Q: The target is a DUF4254 domain-containing protein from Nocardia.

Target sequence: MRHSARATMLPDRDVLLAAFRGLPHDDHPILDAAGELALLHQLRDRIPRGEAERIDRRRAQLMRSIDRWVILAAPVPPAAADEHSETLGDLVDRLAMHSAQAFVVLAGAPESVFYDEWVRLDDLADSYQRLIDDLWAGVRSLPAYTY

Starting minibinder: DLEKYVEGLEKAMGKFFEKNKGKLKSKEGRIIAMMASFLFYFVRKVDEKDEELLKRLEKILEILLKFLEESKIDSKELKEKAKKGLKKIKKIRQ

Predicted structure:
Amino acid sequence: MRHSARATMLPDRDVLLAAFRGLPHDDHPILDAAGELALLHQLRDRIPRGEAERIDRRRAQLMRSIDRWVILAAPVPPAAADEHSETLGDLVDRLAMHSAQAFVVLAGAPESVFYDEWVRLDDLADSYQRLIDDLWAGVRSLPAYTY
Amino acid sequence: DLEKYVEGLEKAMGKFFEKNKGKLKSKEGRIIAMMASFLFYFVRKVDEKDEELLKRLEKILEILLKFLEESKIDSKELKEKAKKGLKKIKKIRQ
């Protein structure tokens, strides 16, 4: 019996970016983790040093949950697949950080900084999209977890 | 507090729209979508009693929608989200 494709598919870049902003989305473990990662990055800059460790532990936990989920959900890569340089959890965490930075700069940075941050976020989101397309096509694989 | 972020977005969107009048490439379309997602977040977060910010968000939504209608890039979903946000703001302001 076929299950919902949404539960087993990797979210595309636009859905992921919307999740970082807290916009509504269908239930998906990666989107749930992404939303929390973005909030944690925004919070991390505003809290005492001792509490940053708690935030970083939660971030690591979320990144591991992404990596665990993708092993279970993504196609098993063939032996010839090219191994990607970082885990999916690492990439999503970097996207969350840049999404938080793109938001933070709105409150007082020069206009050129806005555009630079948004171009960087777009470039990284494009890299994410290419990776998930390649994972689905079987031409790329993810590195082994070490968390 | 939210007002500073909305002012920043308004300035950035205004400059971007002016610079990219006419023909948009796919990258510019993706950046517009990201700016719009921040706008939609502010629409969700604005205090319904904050009349000045509601008025400003309404204006920004109208500017975005006009720009999307004049653009050649396929933006049907983004237009619908902008229209929905605009209706919400106008209903609150009644």
């Amino acid at each position: 019996m076929r299950h919902s494709a949404r539960a087993t598919m990797l979210p595309d870049r636009d859905v992921l970016l919307a999740a970082f902003r807290g916009l509504p989305h269908d239930d998906h473990p990666i989107l749930d983790a992404a939303g929390e990662l973005a909030l944690l990055h925004q919070l991390r800059d505003r809290i005492p040093r001792g509490e940053a460790e708690r935030i970083d532990r939660r971030r690591a936990q979320l990144m591991r949950s992404i990596d665990r989920w993708v092993i279970l959900a993504a196609p098993v890569p063939p032996a010839a697949a090219d191994e990607h340089s970082e885990t999916l959890g690492d990439l999503v965490d970097r996207l969350a950080m840049h999404s938080a930075q793109a938001f933070v700069v709105l409150a007082g940075a020069p206009e050129s900084v806005f555009y630079d941050e948004w171009v960087r976020l777009d470039d990284l989101a494009d890299s994410y999209q290419r990776l998930i397309d390649d994972l689905w096509a079987g031409v790329r694989s993810l590195p082994a977890y070490t968390y | 507090d939210l007002e500073k972020y909305v002012e920043g977005l308004e300035k950035a969107m205004g400059k971007f729209f002016e610079k990219n009048k006419g023909k948009l490439k796919s990258k510019e379309g993706r950046i517009i979508a990201m700016m719009a997602s921040f706008l939609f977040y502010f629409v969700r977060k604005v205090d319904e009693k904050d009349e000045e910010l509601l008025k400003r968000l309404e204006k920004i939504l109208e500017i975005l929608l006009k720009f999307l209608e004049e653009s050649k890039i396929d933006s049907k979903e983004l237009k619908e989200k902008a229209k929905k946000g605009l209706k919400k703001i106008k209903k609150i302001r009644q």

A: All structures and binding changes here are computed predictions, not laboratory measurements.

Q: Is the first step, Glu28Arg/Ser37Gln/Tyr41Lys, predicted to strengthen or weaken binding?

A: To weaken it greatly, so the starting design remains the current lead. In that design's second helix, Tyr41 rests against target Phe103, Glu28 grazes target Tyr115, and Ser37 grazes target Arg21 and Leu23. The variant cannot be placed reliably on the target, so no single substitution can be blamed.

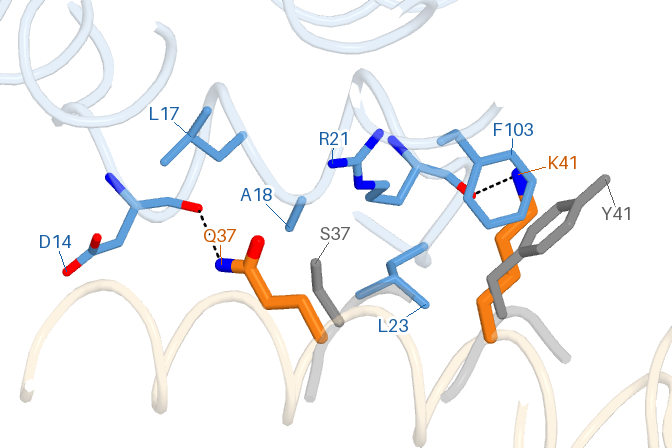
Tyr41Lys and Ser37Gln near target Arg21, Leu23 and Phe103, with old side chains gray, new ones orange and target residues blue. Dashes in these pictures mark polar contacts in a single prediction; the text goes by what most predictions agree on, which may be fewer bonds.

Q: Would Ala12Pro hurt the binder's grip?

A: Yes, the predicted grip is far weaker. Ala12, in the first helix, nestles against target Phe114 and Trp118. Proline keeps neither contact, the binder shifts, and its Lys4 and Tyr5 leave target Ala107. Lacking a backbone NH, proline probably distorts the helix.

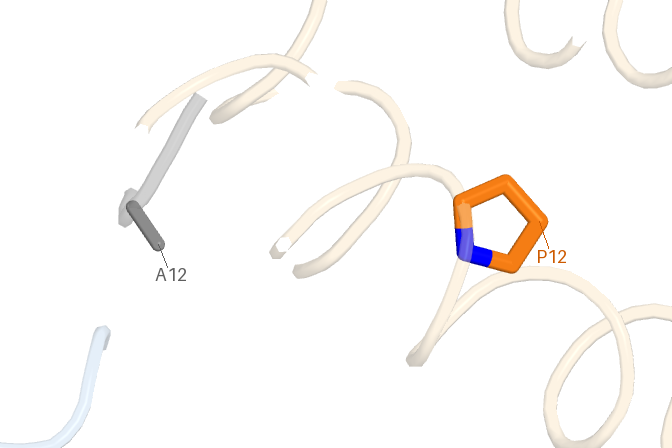
Ala12Pro, with the old binder laid onto the new pose.

Q: Verdict on Lys27Arg/Met34Leu?

A: Predicted to be beneficial, and it becomes the current lead. In the second helix, Lys27 forms a salt bridge with target Asp123, whereas arginine's broader charged group reaches both Asp122 and Asp123. Leu34 keeps methionine's contacts with target Leu17, Leu121 and Asp122. The added bridge may explain the gain, but neither substitution is tested alone.

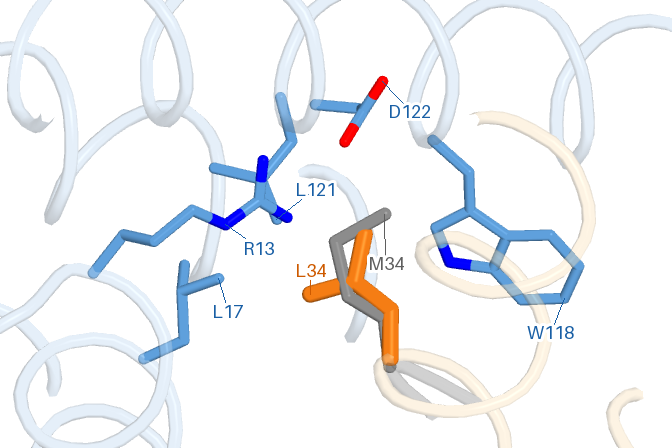
Met34Leu among target Leu17, Trp118, Leu121 and Asp122.

Q: Is Phe16Met/Met35Trp a poorer binder than the current lead?

A: Yes, far poorer by prediction. Binder Phe16 lies against target Tyr115, which methionine only skims. Trp35 keeps Met35's contact with target Trp118 and adds Phe114, while binder Lys4 loses target Ala107. Either the lost aromatic pairing or tryptophan's bulk could be responsible.

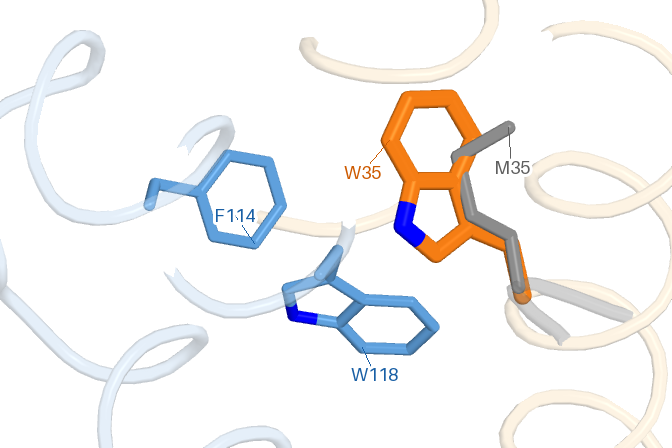
Met35Trp beside target Phe114 and Trp118.

Q: If Ser37Ile were made, would the binder lose grip?

A: Yes, its modelled grip loosens sharply. Serine just brushes target Arg21 and Leu23, while isoleucine presses against Leu17, Ala18 and Arg21. However, the binder shifts, its Tyr5 losing target Phe103 and Leu106, and its Lys4 losing Ala107. In this design, the local gain seems to cost the first helix its seating.

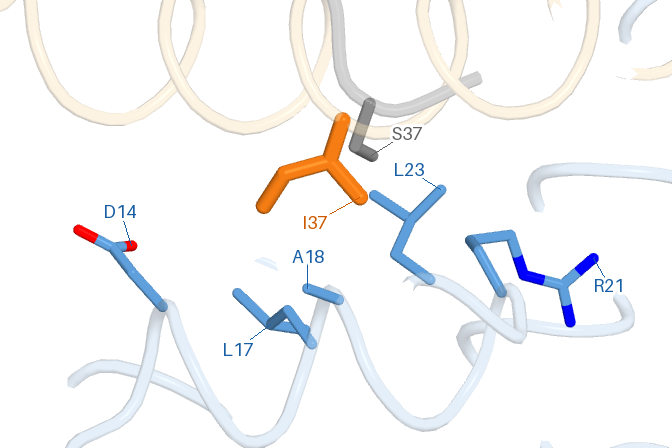
Ser37Ile near target Leu17, Ala18, Arg21 and Leu23.

Q: Should Phe38Thr strengthen or weaken binding?

A: It is predicted to strengthen it, and is carried forward. Binder Phe38 touches target Arg21, Ala102, Leu106 and Trp118, while threonine meets Phe103 instead. Binder Arg27 gains target Val119 and binder Tyr41 gains Arg21, though other contacts lapse, including binder Phe40 with target Leu23. The smaller side chain may let the second helix settle more comfortably.

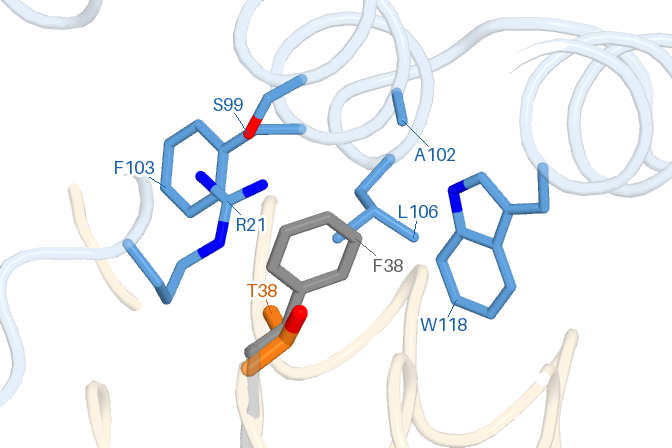
Phe38Thr amid target Arg21, Ala102, Phe103, Leu106 and Trp118.

Q: Would Asn20Phe/Met35Ile hurt the grip?

A: Yes, it is expected to weaken binding. Asn20, in the first helix, has no lasting target contact, whereas phenylalanine reaches target Tyr115. Ile35 meets target Trp118 as methionine does. Binder Phe16 and Lys19 gain contacts, while Arg27 loses target Val119. These changes do not readily explain the decline.

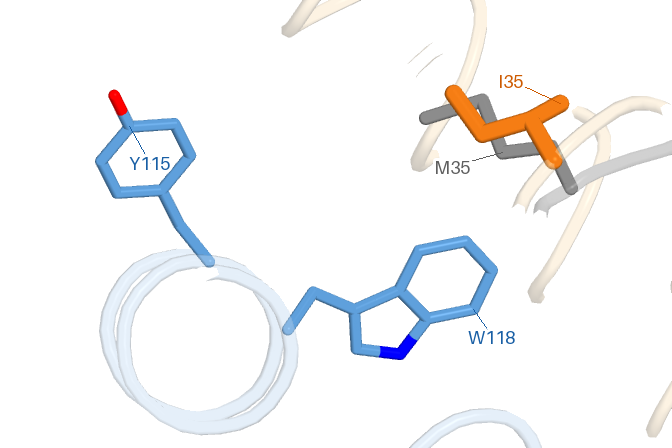
Met35Ile near target Tyr115 and Trp118.

Q: Verdict on Ala12Glu/Arg30Phe/Arg44Lys?

A: Highly detrimental in the prediction, with no dependable bound arrangement. In the current lead, Ala12 touches target Phe114, Arg30 forms a salt bridge with target Asp122, and Arg44 leans on target Pro24. Glutamate could force a charge against an aromatic surface, and phenylalanine cannot make Arg30's polar interactions, but their effects cannot be separated.

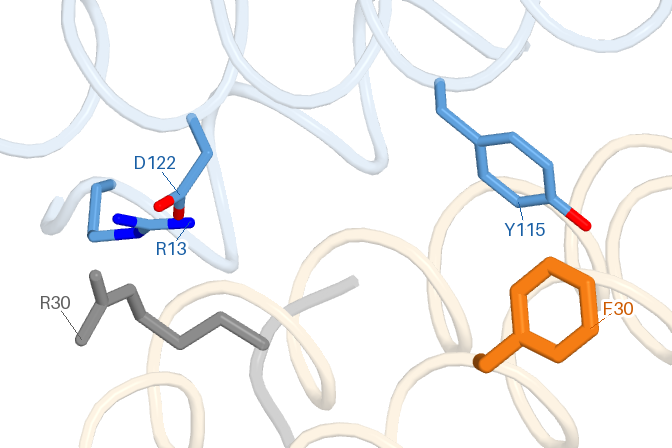
Arg30Phe near target Arg13, Tyr115 and Asp122, with the variant laid onto the earlier design's pose.

Q: Is Lys4Pro/Ala33Lys/Arg44Leu a poorer binder than the current lead?

A: No, it is predicted to bind better, and takes over as the current lead. Pro4 preserves lysine's contact with target Ala107, near the helix's start, where proline is more easily accommodated. Ala33 has no stable partner, but Lys33 forms a salt bridge with target Asp14. Leu44 only skims target Gly22 and Pro24, loosening arginine's contact with the latter. Binder Tyr5, Ala12 and Phe40 regain target Leu106, Trp118 and Leu23, respectively. The new charge pair plausibly helps, though the credit belongs to the set.

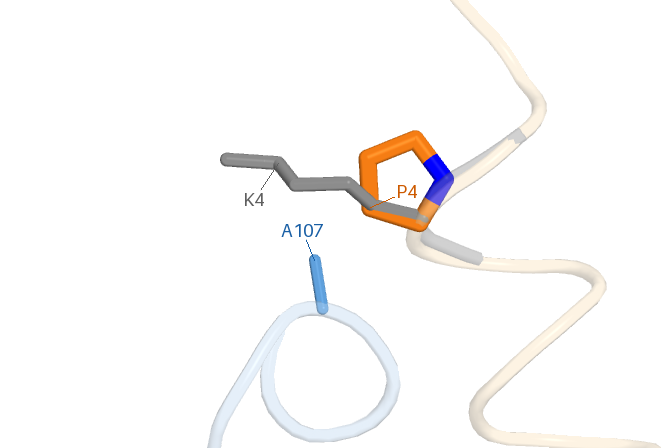
Lys4Pro beside target Ala107.

Q: With Lys19Arg/Glu28Gln/Lys45Gln, would the binder lose grip?

A: No, the predicted grip stays about the same, and the current lead stands. Arg19 grazes target Glu111, where lysine has no regular contact. Gln28 brushes target Tyr115 as glutamate does, and neither residue at binder position 45 engages the target. Binder Tyr41 loses target Gly22, but the substitutions themselves appear peripheral.

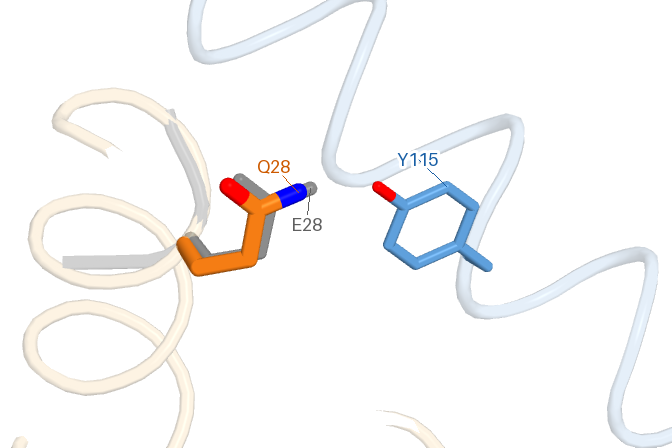
Glu28Gln beside target Tyr115.

Q: Is Arg30Gln predicted to strengthen or weaken binding?

A: Neither; predicted binding changes little, so Arg30 stays. It bridges to target Asp122 but also lies near the like charge of target Arg13. Glutamine touches both and hydrogen-bonds to Arg13. Losing the bridge may be offset by trading repulsion for that bond.

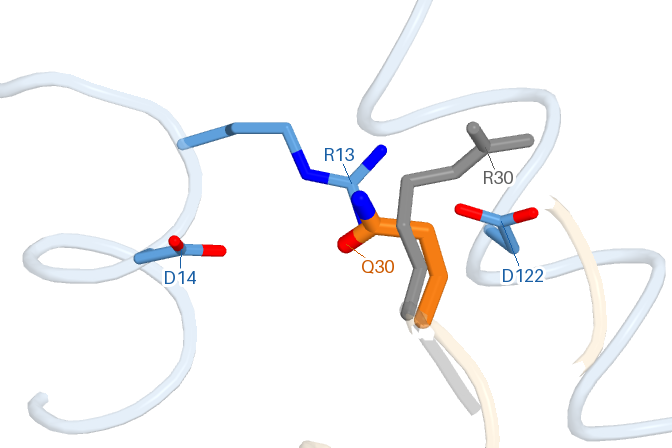
Arg30Gln near target Arg13, Asp14 and Asp122.

Q: Would Ser37Ile/Tyr41Ser/Ser71Asn hurt the grip?

A: No, computed binding holds roughly steady, and the current lead is kept. Ile37 again reaches target Leu17, Ala18 and Arg21. Ser41 gives up tyrosine's contacts with target Gly22 and Phe103, keeps Arg21 and adds Leu23. Binder loop position 71 makes no lasting contact either way. Isoleucine is tolerated this time, perhaps because smaller neighbors at 38 and 41 leave room.

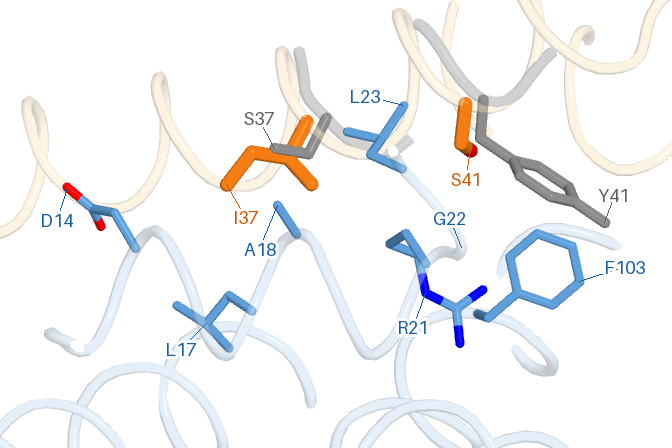
Tyr41Ser and Ser37Ile near target Leu17, Ala18, Arg21, Leu23 and Phe103.

Q: Verdict on Met35Ile/Ser37Ile?

A: Neutral by prediction, so it is not adopted. Ile35 retains target Trp118 and Ile37 meets the same patch as before, while binder Thr38 loses target Arg21 and Tyr41 loses Gly22. Ile37 therefore fits even with Tyr41 present, suggesting that the adopted substitutions, possibly Phe38Thr, accommodate it. The result also casts suspicion on Phe20 in Asn20Phe/Met35Ile, without isolating it.

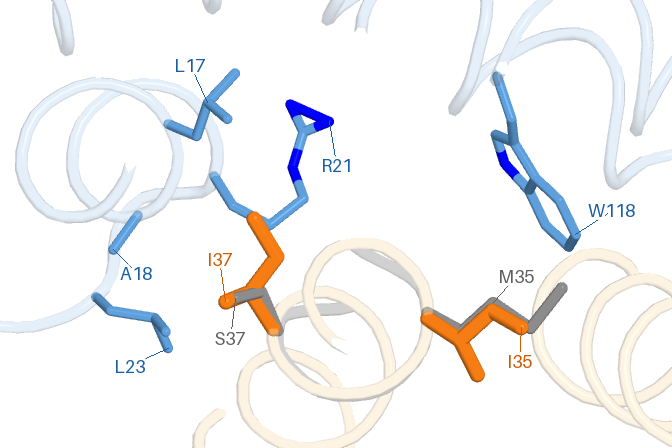
Ser37Ile and Met35Ile near target Leu17, Ala18, Arg21 and Trp118.

Q: Is Leu9Ala/Ile31Val/Lys33Arg a poorer binder than the current lead?

A: Yes, it is modelled as poorer. Binder Leu9 spans target Leu106 and Trp118, but alanine reaches only Leu106. Val31 merely skims target Tyr115 and Trp118, which isoleucine contacts firmly. Arg33 loses lysine's bridge to target Asp14 despite having the same charge. Thinner hydrophobic packing and the missing bridge could both contribute.

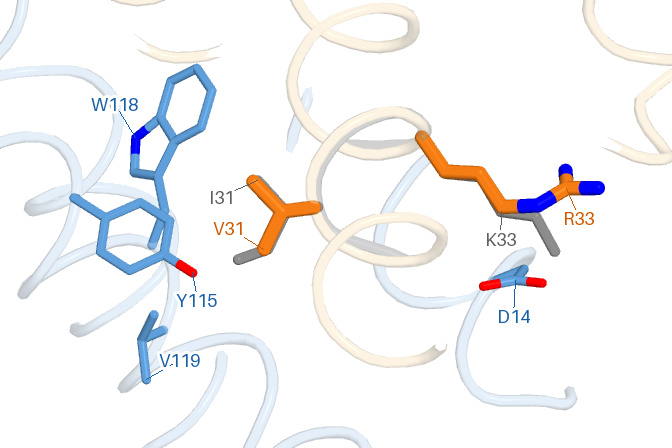
Ile31Val and Lys33Arg near target Asp14, Tyr115 and Trp118.

Q: If Ala12Ser were made, would the binder lose grip?

A: No, the expected grip is much the same, and Ala12 stays. Serine keeps alanine's contact with target Phe114 and hydrogen-bonds to Trp118 in place of a nonpolar contact. Binder Ile31 and Leu34 gain contacts, while Tyr5 and Leu9 lose target Leu106. A small polar side chain apparently fits without advantage.

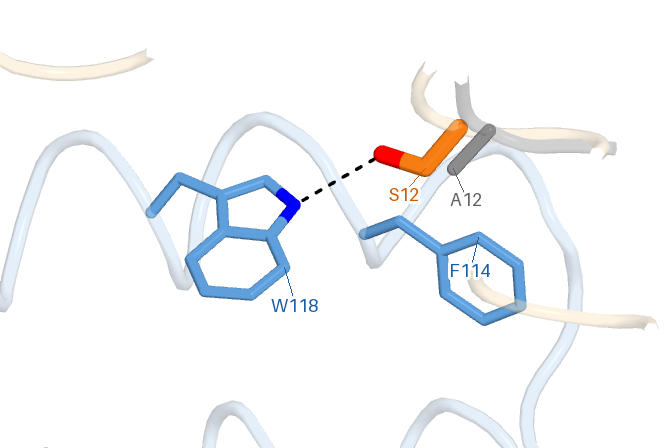
Ala12Ser beside target Phe114 and Trp118.

Q: Which design is best overall?

A: The one carrying Lys4Pro/Lys27Arg/Ala33Lys/Met34Leu/Phe38Thr/Arg44Leu. It has a confidently modelled interface and is predicted to bind far better than the start.

Final sequence: DLEPYVEGLEKAMGKFFEKNKGKLKSREGRIIKLMASTLFYFVLKVDEKDEELLKRLEKILEILLKFLEESKIDSKELKEKAKKGLKKIKKIRQ

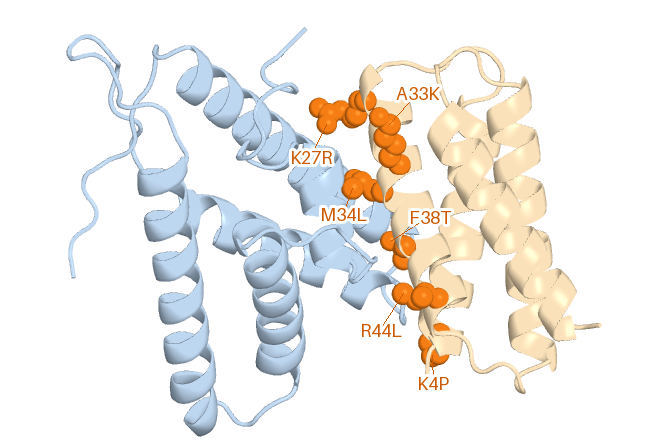
The final complex, with the target pale blue, the binder pale orange and side chains that differ from the start as orange spheres.

Q: What does this target want from a binder?

A: The predictions favor hydrophobic coverage from both helices. Binder Tyr5, Leu9 and Phe16 cover target Phe103, Leu106, Tyr115 and Trp118, with a small alanine or serine at 12. Binder Ile31 and Met35 meet target Trp118, Leu34 meets Leu17 and Leu121, and Tyr41 and Phe42 meet Phe103. At binder position 38, threonine is preferred to phenylalanine.

They also favor positive charges facing the target's aspartates: binder Arg27 toward Asp122 and Asp123, and Lys33 toward Asp14. Binder position 30, between opposite charges, accepts arginine or glutamine.

They argue against proline at 12 and, less certainly because those substitutions come in groups, against glutamate at 12, large aromatics at 20, 30 or 35, and trimming 9 or 31. Extra bulk at 37 is at best neutral, and added contacts alone do not ensure stronger predicted binding.